# Mutating a minibinder against an N-acetyltransferase domain-containing protein

Target sequence: MKLVAIPIEELDKVWSLIEKDIKNALAYSGQLTDSDFVYETAKQGKFQVWVIWDKDEKITANKYYGVVVTEIIQRKYGKVCHVYIVTGRQMSKWQHLISEVEKFAKEEGCKMMELIARPGWQKVYNNHGYKRTHVVLEKQIKQEDKDVK

Starting binder: QEADEELLRVIELDGGRRIYFYRDPDGRYRFEIVTDPGRPPEVVSYANARRPTLEEAELAAELLAVALSQ

Co-folded model of the target and the binder:
Amino acid sequence: MKLVAIPIEELDKVWSLIEKDIKNALAYSGQLTDSDFVYETAKQGKFQVWVIWDKDEKITANKYYGVVVTEIIQRKYGKVCHVYIVTGRQMSKWQHLISEVEKFAKEEGCKMMELIARPGWQKVYNNHGYKRTHVVLEKQIKQEDKDVK
Amino acid sequence: QEADEELLRVIELDGGRRIYFYRDPDGRYRFEIVTDPGRPPEVVSYANARRPTLEEAELAAELLAVALSQ
């Protein structure tokens, strides 16, 4: 199982491979964005796109496992590598590849890794030295139809 | 093939396509996917996505060949 970096110049050629998983990740919560935003932001160089690939798998349709999207964010006291998307199938087989994303973050001068994960993944990331410091809470704001007035 | 590049490996694909792997003078690796040997490479744009090891170039080439056949 390998983590493959996708440069900007190759992105549009792999997009059909990864787009469905990106759409599914974005649909998980009350999203105000879509896969076109992810594509355009990656083309601008603001996102890094990584594909999870099993070169040893003999069945071609089973080689692709998932996609990771990261963003290097400059904050006041340093850079943070924010893991924006982690999605795919059989993630327990490749969750250890987070250490390669961490190596990339270190090479880019980041001081911290940051990710938003479903609660069920806390034990997995805790085994990689991550601490749960915050939760994300969402509430939809209803825009009322005023026809009744 | 660009000037000053070393051809390292050729892989045959289904349908008569080939992948050529090159090392440049800077020690970086790239590939080309060629559908017809008498014509320009189908995947020349990937030549700008050079990688630090041959293994990484091989992974990317396989991935892109699969993606293009979708």
């Amino acid at each position: 199982m390998k983590l493959v970096a996708i440069p900007i110049e190759e992105l549009d050629k792999v997009w059909s491979l990864i787009e469905k998983d990106i759409k599914n990740a974005l649909a998980y919560s009350g999203q105000l964005t879509d896969s076109d935003f992810v594509y355009e932001t990656a083309k601008q160089g603001k996102f890094q796109v990584w594909v999870i690939w099993d070169k040893d798998e003999k069945i071609t349709a089973n080689k692709y496992y998932g996609v990771v999207v990261t963003e290097i964010i400059q904050r006041k006291y340093g850079k943070v590598c924010h893991v924006y998307i982690v999605t795919g199938r059989q993630m327990s087989k490749w969750q250890h590849l987070i250490s390669e994303v961490e190596k990339f973050a270190k090479e880019e001068g980041c001081k911290m890794m940051e990710l938003i994960a479903r609660p069920g993944w806390q034990k997995v990331y805790n085994n990689h030295g991550y601490k749960r410091t915050h939760v994300v809470l969402e509430k939809q704001i209803k825009q009322e139809d005023k026809d009744v007035k | 093939q660009e000037a000053d590049e070393e051809l390292l490996r050729v892989i045959e694909l289904d349908g008569g396509r080939r992948i050529y792997f090159y090392r440049d003078p800077d020690g970086r690796y790239r590939f080309e996917i060629v559908t017809d040997p008498g014509r320009p490479p189908e995947v020349v744009s990937y030549a700008n996505a050079r990688r630090p090891t041959l293994e990484e170039a091989e992974l990317a080439a396989e991935l892109l060949a699969v993606a293009l056949s979708q």

All structures and binding effects described here, however plausible, were computed rather than measured.

## Arg51 to Gln and Gln70 to Glu

The first candidate carried Arg51 to Gln and Gln70 to Glu; predicted binding dropped against the reference, the best design so far and here the starting binder. The binder's loop residue Arg51 had formed a salt bridge with target Glu10, hydrogen-bonded to the backbone of target Ala5 and rested on target Pro7. Neutral glutamine could not supply that charge, but the candidate had no reliable pose, and neither mutation was tested alone.

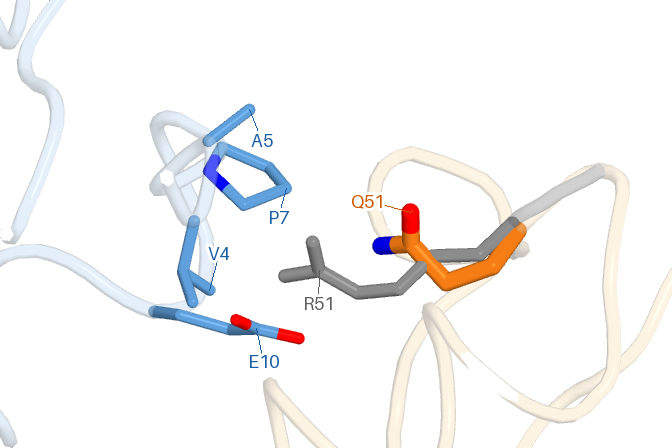
Arg51 to Gln, overlaid on the reference pose near target Ala5, Pro7 and Glu10, with the old side chain gray, the new one orange and target residues blue. Throughout, dashed lines are the polar contacts of just the one model drawn; a bond that most other predictions lack is treated as absent in the text.

## Leu63 to Ile

For Leu63 to Ile, the predicted binding outcome against the reference was a large gain. This helix position sat against the target's hydrophobic Val4, Ile6, Val14, Leu17, Val51 and Trp53. Isoleucine kept all but Leu17, while binder Leu13, Glu62 and Val66 newly reached target Ile59. Branching closer to the backbone may have let the helix seat differently. This candidate became the reference.

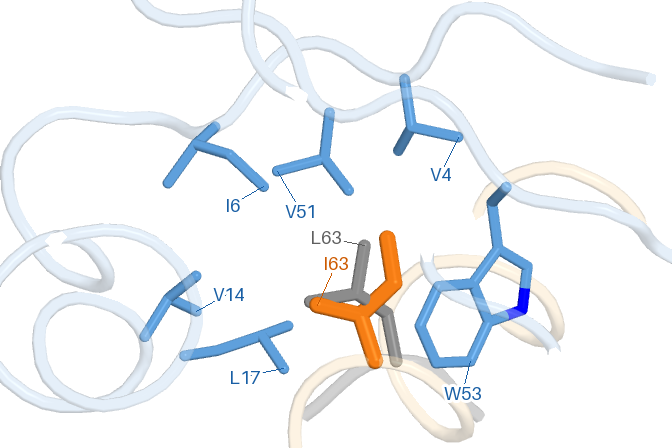
Leu63 to Ile among target Val4, Ile6, Val14, Leu17, Val51 and Trp53.

## Ala47 to Gly, Val66 to Glu and Ala67 to Phe

Ala47 to Gly, Val66 to Glu and Ala67 to Phe together flagged predicted affinity as sharply down. No dependable pose emerged. Binder Val66 had lain against target Trp53, Ile59, Thr60 and Ala61, a largely nonpolar surface probably unsuited to glutamate. Crowding by phenylalanine or loop flexibility from glycine could also have contributed.

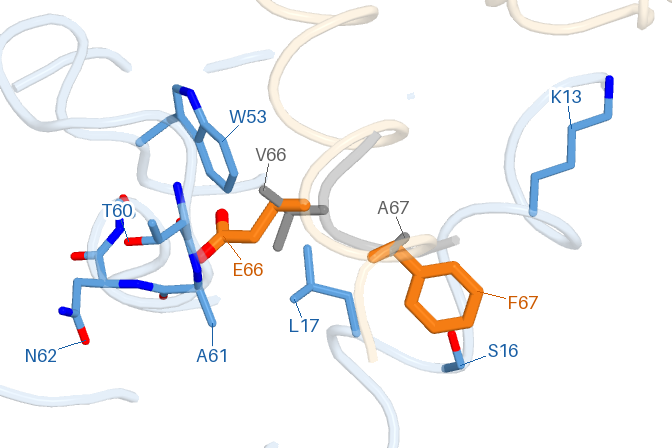
Val66 to Glu and Ala67 to Phe, overlaid on the reference pose near target Lys13, Leu17, Trp53 and Thr60.

## Glu62 to Tyr

With Glu62 to Tyr, modelled binding fell steeply. On the binder's helix, Glu62 had hydrogen-bonded to target Trp53, touched target Ile59 and formed a salt bridge with target Lys63. The tyrosine candidate could not be placed reliably, suggesting that a bulky neutral ring was a poor substitute for the carboxylate.

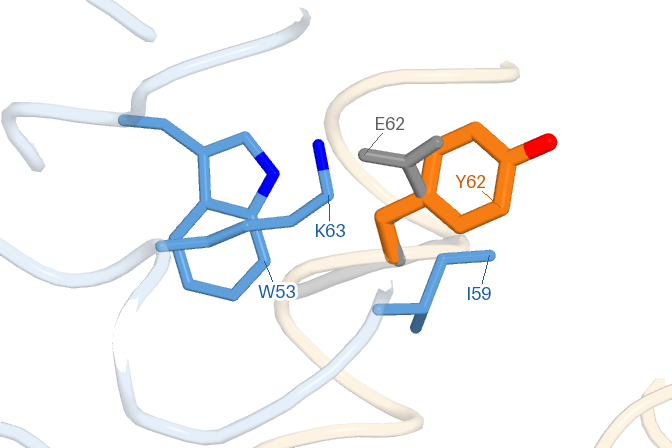
Glu62 to Tyr, overlaid on the reference pose beside target Trp53, Ile59 and Lys63.

## Glu55 to Lys and Glu62 to Lys

The computed binding outcome for Glu55 to Lys with Glu62 to Lys was a large loss. Binder Glu55 had paired with target Lys2 and Lys55, and binder Glu62 with target Lys63. Reversing both charges probably turned attraction into repulsion, although no trustworthy pose was available to show it.

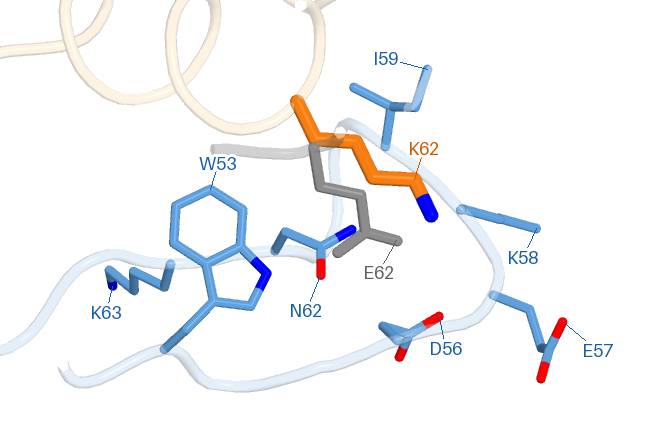
Glu62 to Lys near target Trp53, Lys58, Ile59 and Lys63.

## Leu59 to Phe

Leu59 to Phe sent predicted affinity far down. The binder's helix residue Leu59 had rested against target Lys2, Val4 and Lys55. Phenylalanine kept these and added target Trp53, while binder Leu13 lost target Ile59. The ring may have shifted the binder, but the contacts did little to explain so large a loss.

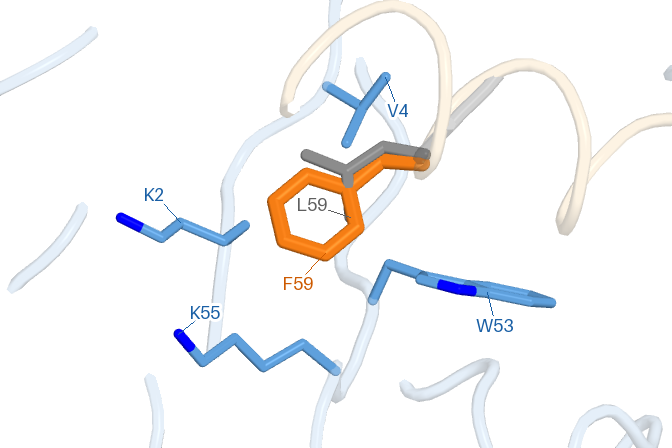
Leu59 to Phe beside target Lys2, Val4, Trp53 and Lys55.

## Arg51 to Glu, Leu59 to Ala and Ala67 to Val

This candidate combined Arg51 to Glu, Leu59 to Ala and Ala67 to Val; predicted binding dropped heavily. Its pose was uncertain, and the causes could not be separated. Binder Glu51 put an acid where arginine had paired with target Glu10, and alanine removed most of the side chain that had met target Lys2, Val4 and Lys55.

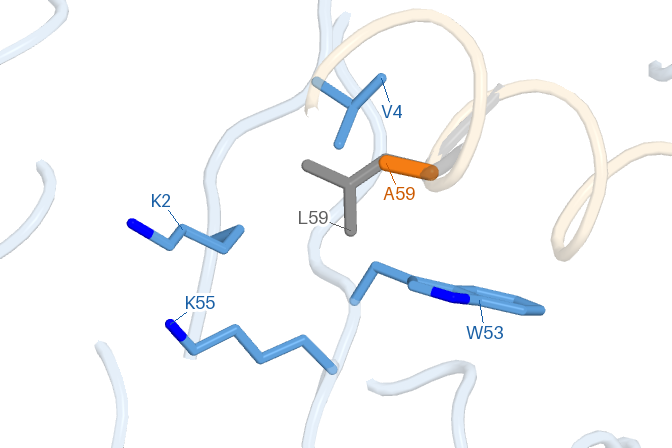
Leu59 to Ala, overlaid on the reference pose near target Lys2, Val4, Trp53 and Lys55.

## Pro25 to Asp, Thr35 to Asp and Ala60 to Met

For Pro25 to Asp, Thr35 to Asp and Ala60 to Met, the predicted binding outcome was a gain. Neither aspartate made lasting contact with the target. On the helix, Ala60 had only grazed target Glu10, whereas the longer, nonpolar methionine reached target Ile6 and Pro7.

The backbones of binder Asn48 and Ala49 now hydrogen-bonded to target Glu10, which lost its salt bridge with binder Arg51, and binder Gln70 met target Leu17. Methionine was a plausible contributor but was not tested alone. All three mutations entered the reference.

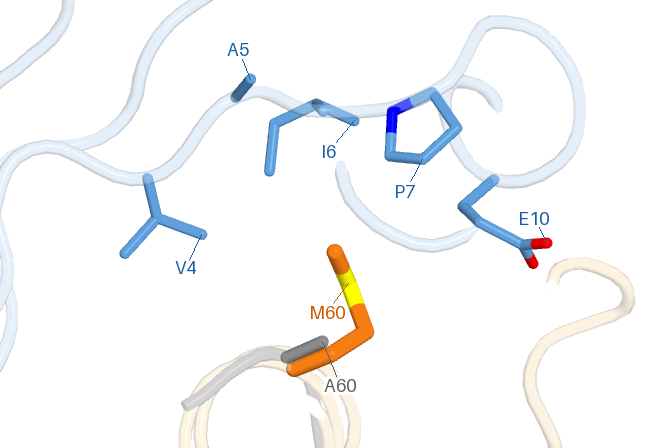
Ala60 to Met near target Ile6, Pro7 and Glu10.

## Arg28 to Asp, Tyr46 to Phe and Leu59 to Asp

Arg28 to Asp, Tyr46 to Phe and Leu59 to Asp marked predicted affinity down. Binder position 28 lay away from the target, and Phe46 kept the backbone hydrogen bond to target Lys13. Binder Asp59 formed salt bridges with target Lys2 and Lys55, while binder Glu55 lost its bridge to the latter and binder Leu13 left target Ile59. These mixed changes did not identify the cause.

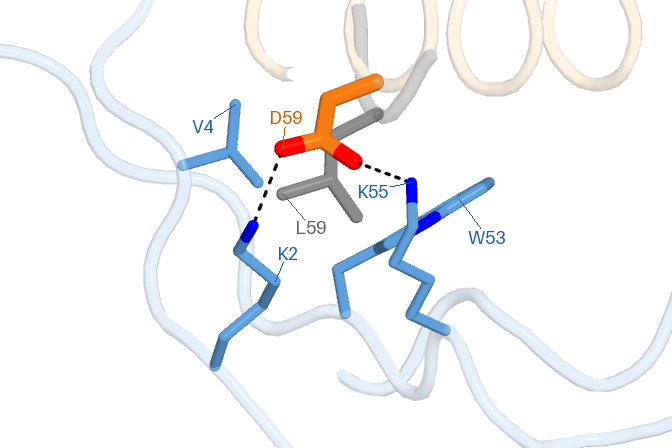
Leu59 to Asp near target Lys2, Val4, Trp53 and Lys55.

## Ala47 to Tyr

With Ala47 to Tyr alone, binding declined in the model. The binder's loop alanine had sat against target Glu10, but tyrosine found no stable partner. Backbone hydrogen bonds from binder Tyr46 to target Lys13, and from binder Asn48 and Ala49 to target Glu10, disappeared. The large ring apparently disturbed the loop, and new packing around target Glu10 did not compensate.

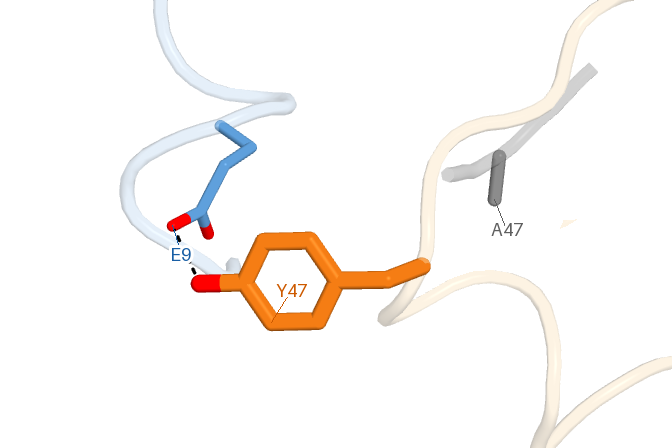
Ala47 to Tyr near target Glu9, with the old binder overlaid on the new pose.

## Ala3 to Pro and Leu59 to Asp

The predicted binding outcome for Ala3 to Pro with Leu59 to Asp was a gain over the reference. Binder Pro3 stayed clear of the target. Binder Asp59 again bridged target Lys2 and Lys55 while touching target Val4, and binder Asn48 gained hydrogen bonds to target Asp12 and the backbone of target Glu9.

An acid plausibly suited the flanking lysines, which would imply that the earlier Asp59 candidate suffered from its accompanying mutations. A contribution from proline could not be excluded. Both mutations were carried forward.

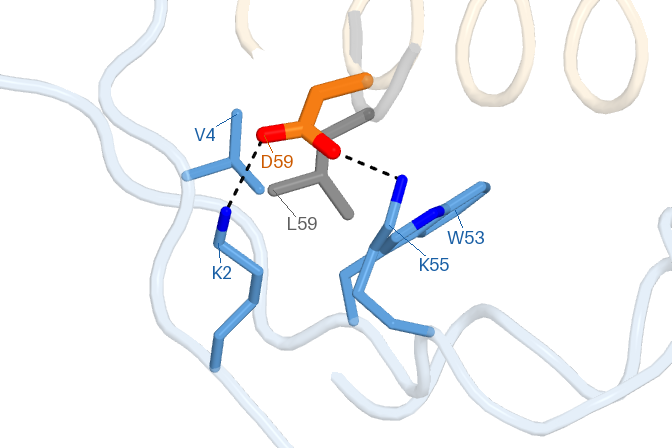
Leu59 to Asp beside target Lys2, Val4, Trp53 and Lys55.

## Ile11 to Tyr, Asp14 to Lys and Tyr46 to Phe

Ile11 to Tyr, Asp14 to Lys and Tyr46 to Phe brought predicted affinity sharply down. The binder's strand position 11 lost a faint contact with target Ile59, and binder Asn48 lost its bond to target Asp12. Binder Lys14 had no steady partner, and Phe46 retained its backbone bond to target Lys13. Such small changes left the size of the loss unexplained.

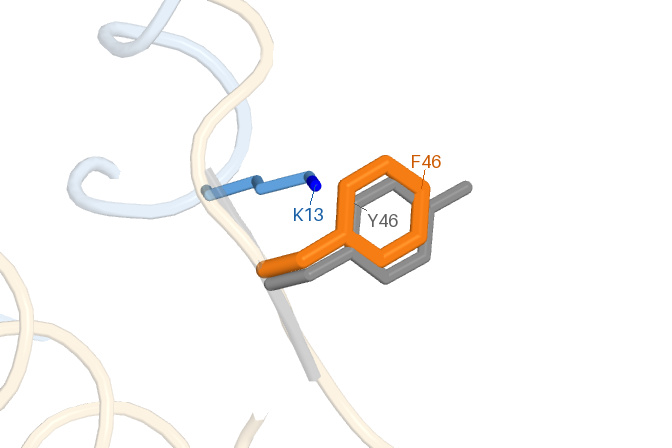
Tyr46 to Phe beside target Lys13.

## Gln1 to Ser, Ala47 to Tyr and Asn48 to Lys

This candidate carried Gln1 to Ser, Ala47 to Tyr and Asn48 to Lys; modelled binding fell a long way. Binder Asn48 had hydrogen-bonded to target Glu9, Glu10 and Asp12, yet lysine engaged none of them despite its complementary charge. Binder Tyr47 touched target Glu10, but binder Tyr46 and Ala49 lost their backbone bonds, and Ser1 stayed off the interface. Loop geometry seemed to matter more than charge.

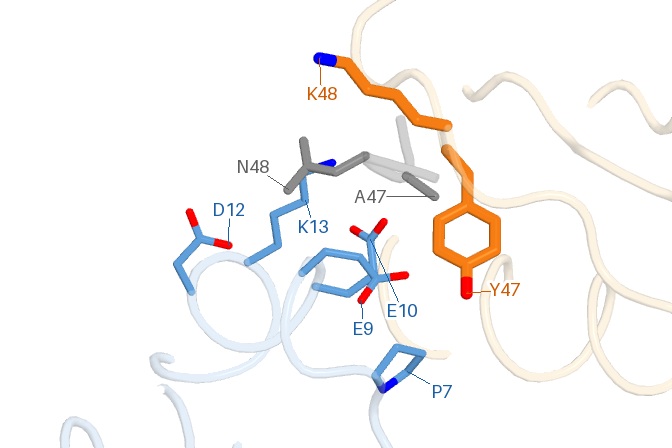
Asn48 to Lys and Ala47 to Tyr near target Glu9, Glu10, Asp12 and Lys13.

## Val10 to Ala and Ala47 to Tyr

For Val10 to Ala with Ala47 to Tyr, the computed binding outcome was a large loss. Binder Tyr47 only brushed target Glu10, and hydrogen bonds from binder Tyr46 to target Lys13 and binder Asn48 to target Glu9 vanished. Binder position 10 lay in a strand off the interface, so shrinking it may have affected the binder's own fold.

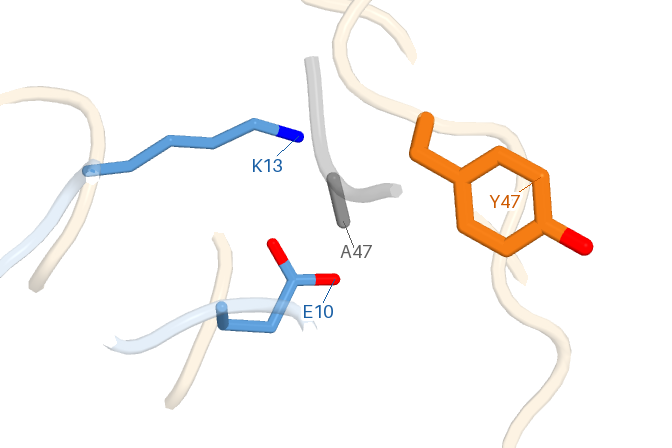
Ala47 to Tyr near target Glu10 and Lys13.

## Gly15 to Asp, Tyr29 to Phe and Ala47 to Tyr

Gly15 to Asp, Tyr29 to Phe and Ala47 to Tyr flagged predicted affinity as far down. Binder positions 15 and 29 made no lasting target contact, while Tyr47 leaned on target Lys13. Salt bridges appeared from binder Asp14 to target Lys58 and binder Arg51 to target Glu10. They apparently could not offset the loop again losing its hydrogen bonds to target Lys13 and Glu9.

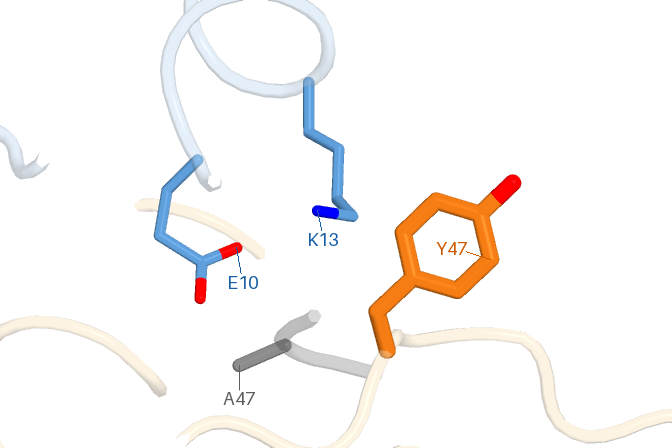
Ala47 to Tyr beside target Glu10 and Lys13.

## Tyr46 to Phe and Ala47 to Tyr

With Tyr46 to Phe and Ala47 to Tyr, predicted binding dropped steeply. Binder Tyr47 rested on target Glu10, but Phe46 lost hold of target Lys13, and binder Asn48 lost its bonds to target Glu9 and Glu10. Phe46 had preserved its backbone bond in earlier candidates, so Tyr47 was the likelier source of the loop disruption.

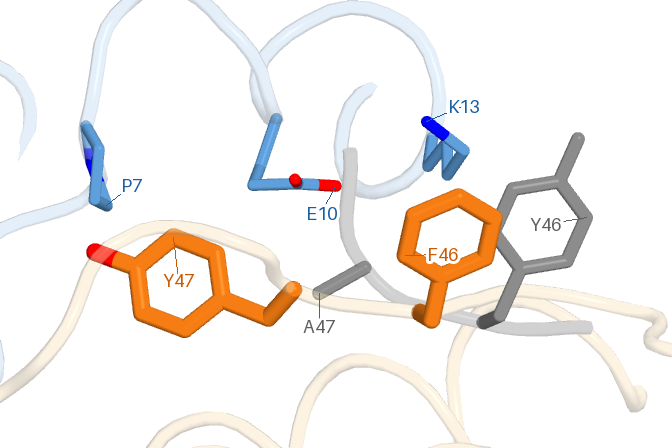
Ala47 to Tyr and Tyr46 to Phe near target Pro7, Glu10 and Lys13.

## Ile11 to Tyr and Gly15 to Asp

The modelled binding outcome for Ile11 to Tyr with Gly15 to Asp was a loss. Neither new side chain held onto the target, and binder Asn48 lost its bond to target Asp12. The contacts explained little, though replacing a strand isoleucine and a flexible loop glycine might have strained the binder.

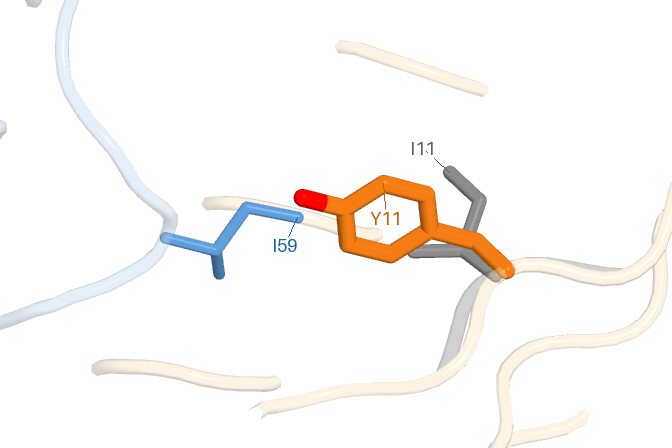
Ile11 to Tyr near target Ile59.

## The final design

The best design combined Ala3 to Pro, Pro25 to Asp, Thr35 to Asp, Leu59 to Asp, Ala60 to Met and Leu63 to Ile. It was predicted to bind far better than the starting binder, with a confidently modelled interface.

Final binder: QEPDEELLRVIELDGGRRIYFYRDDDGRYRFEIVDDPGRPPEVVSYANARRPTLEEAEDMAEILAVALSQ

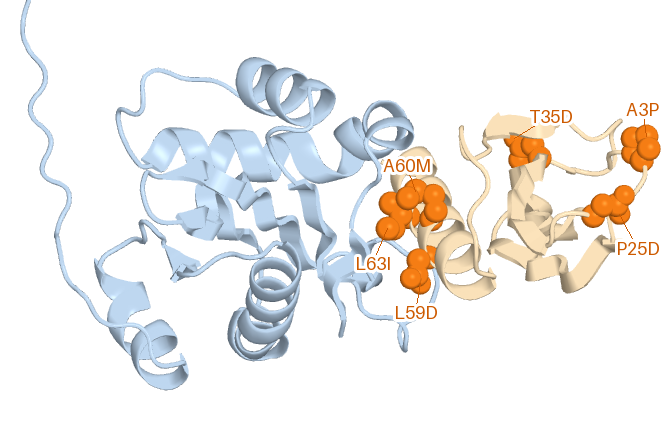
The final complex, with the target pale blue, the binder pale orange and side chains that differ from the start as orange spheres.

## What the predictions favored

The predictions favored a binder helix with a hydrophobic center and acidic flanks. Binder Ile63, the only mutation to give a gain when tested alone, fitted against target Val4, Val14, Val51 and Trp53, with binder Val66 covering target Trp53 and Ile59. Acids at binder positions 55, 59 and 62 matched target Lys2, Lys55 and Lys63. Binder Met60 and Leu64 added packing against target Glu10 and Lys13, although the evidence for Met60 and Asp59 came only from combined mutations.

In the binder's loop, the predictions favored small Ala47 and hydrogen-bonding Asn48, with the backbone of residues 46, 48 and 49 engaging target Lys13 and Glu10, and binder Arg51 pairing with target Glu9. They disfavored aromatic rings at binder positions 47, 59 and 62. Candidates that reversed the helix's negative charges, put an acid at binder position 66 or replaced binder Arg51 also fared worse, though always with other mutations present.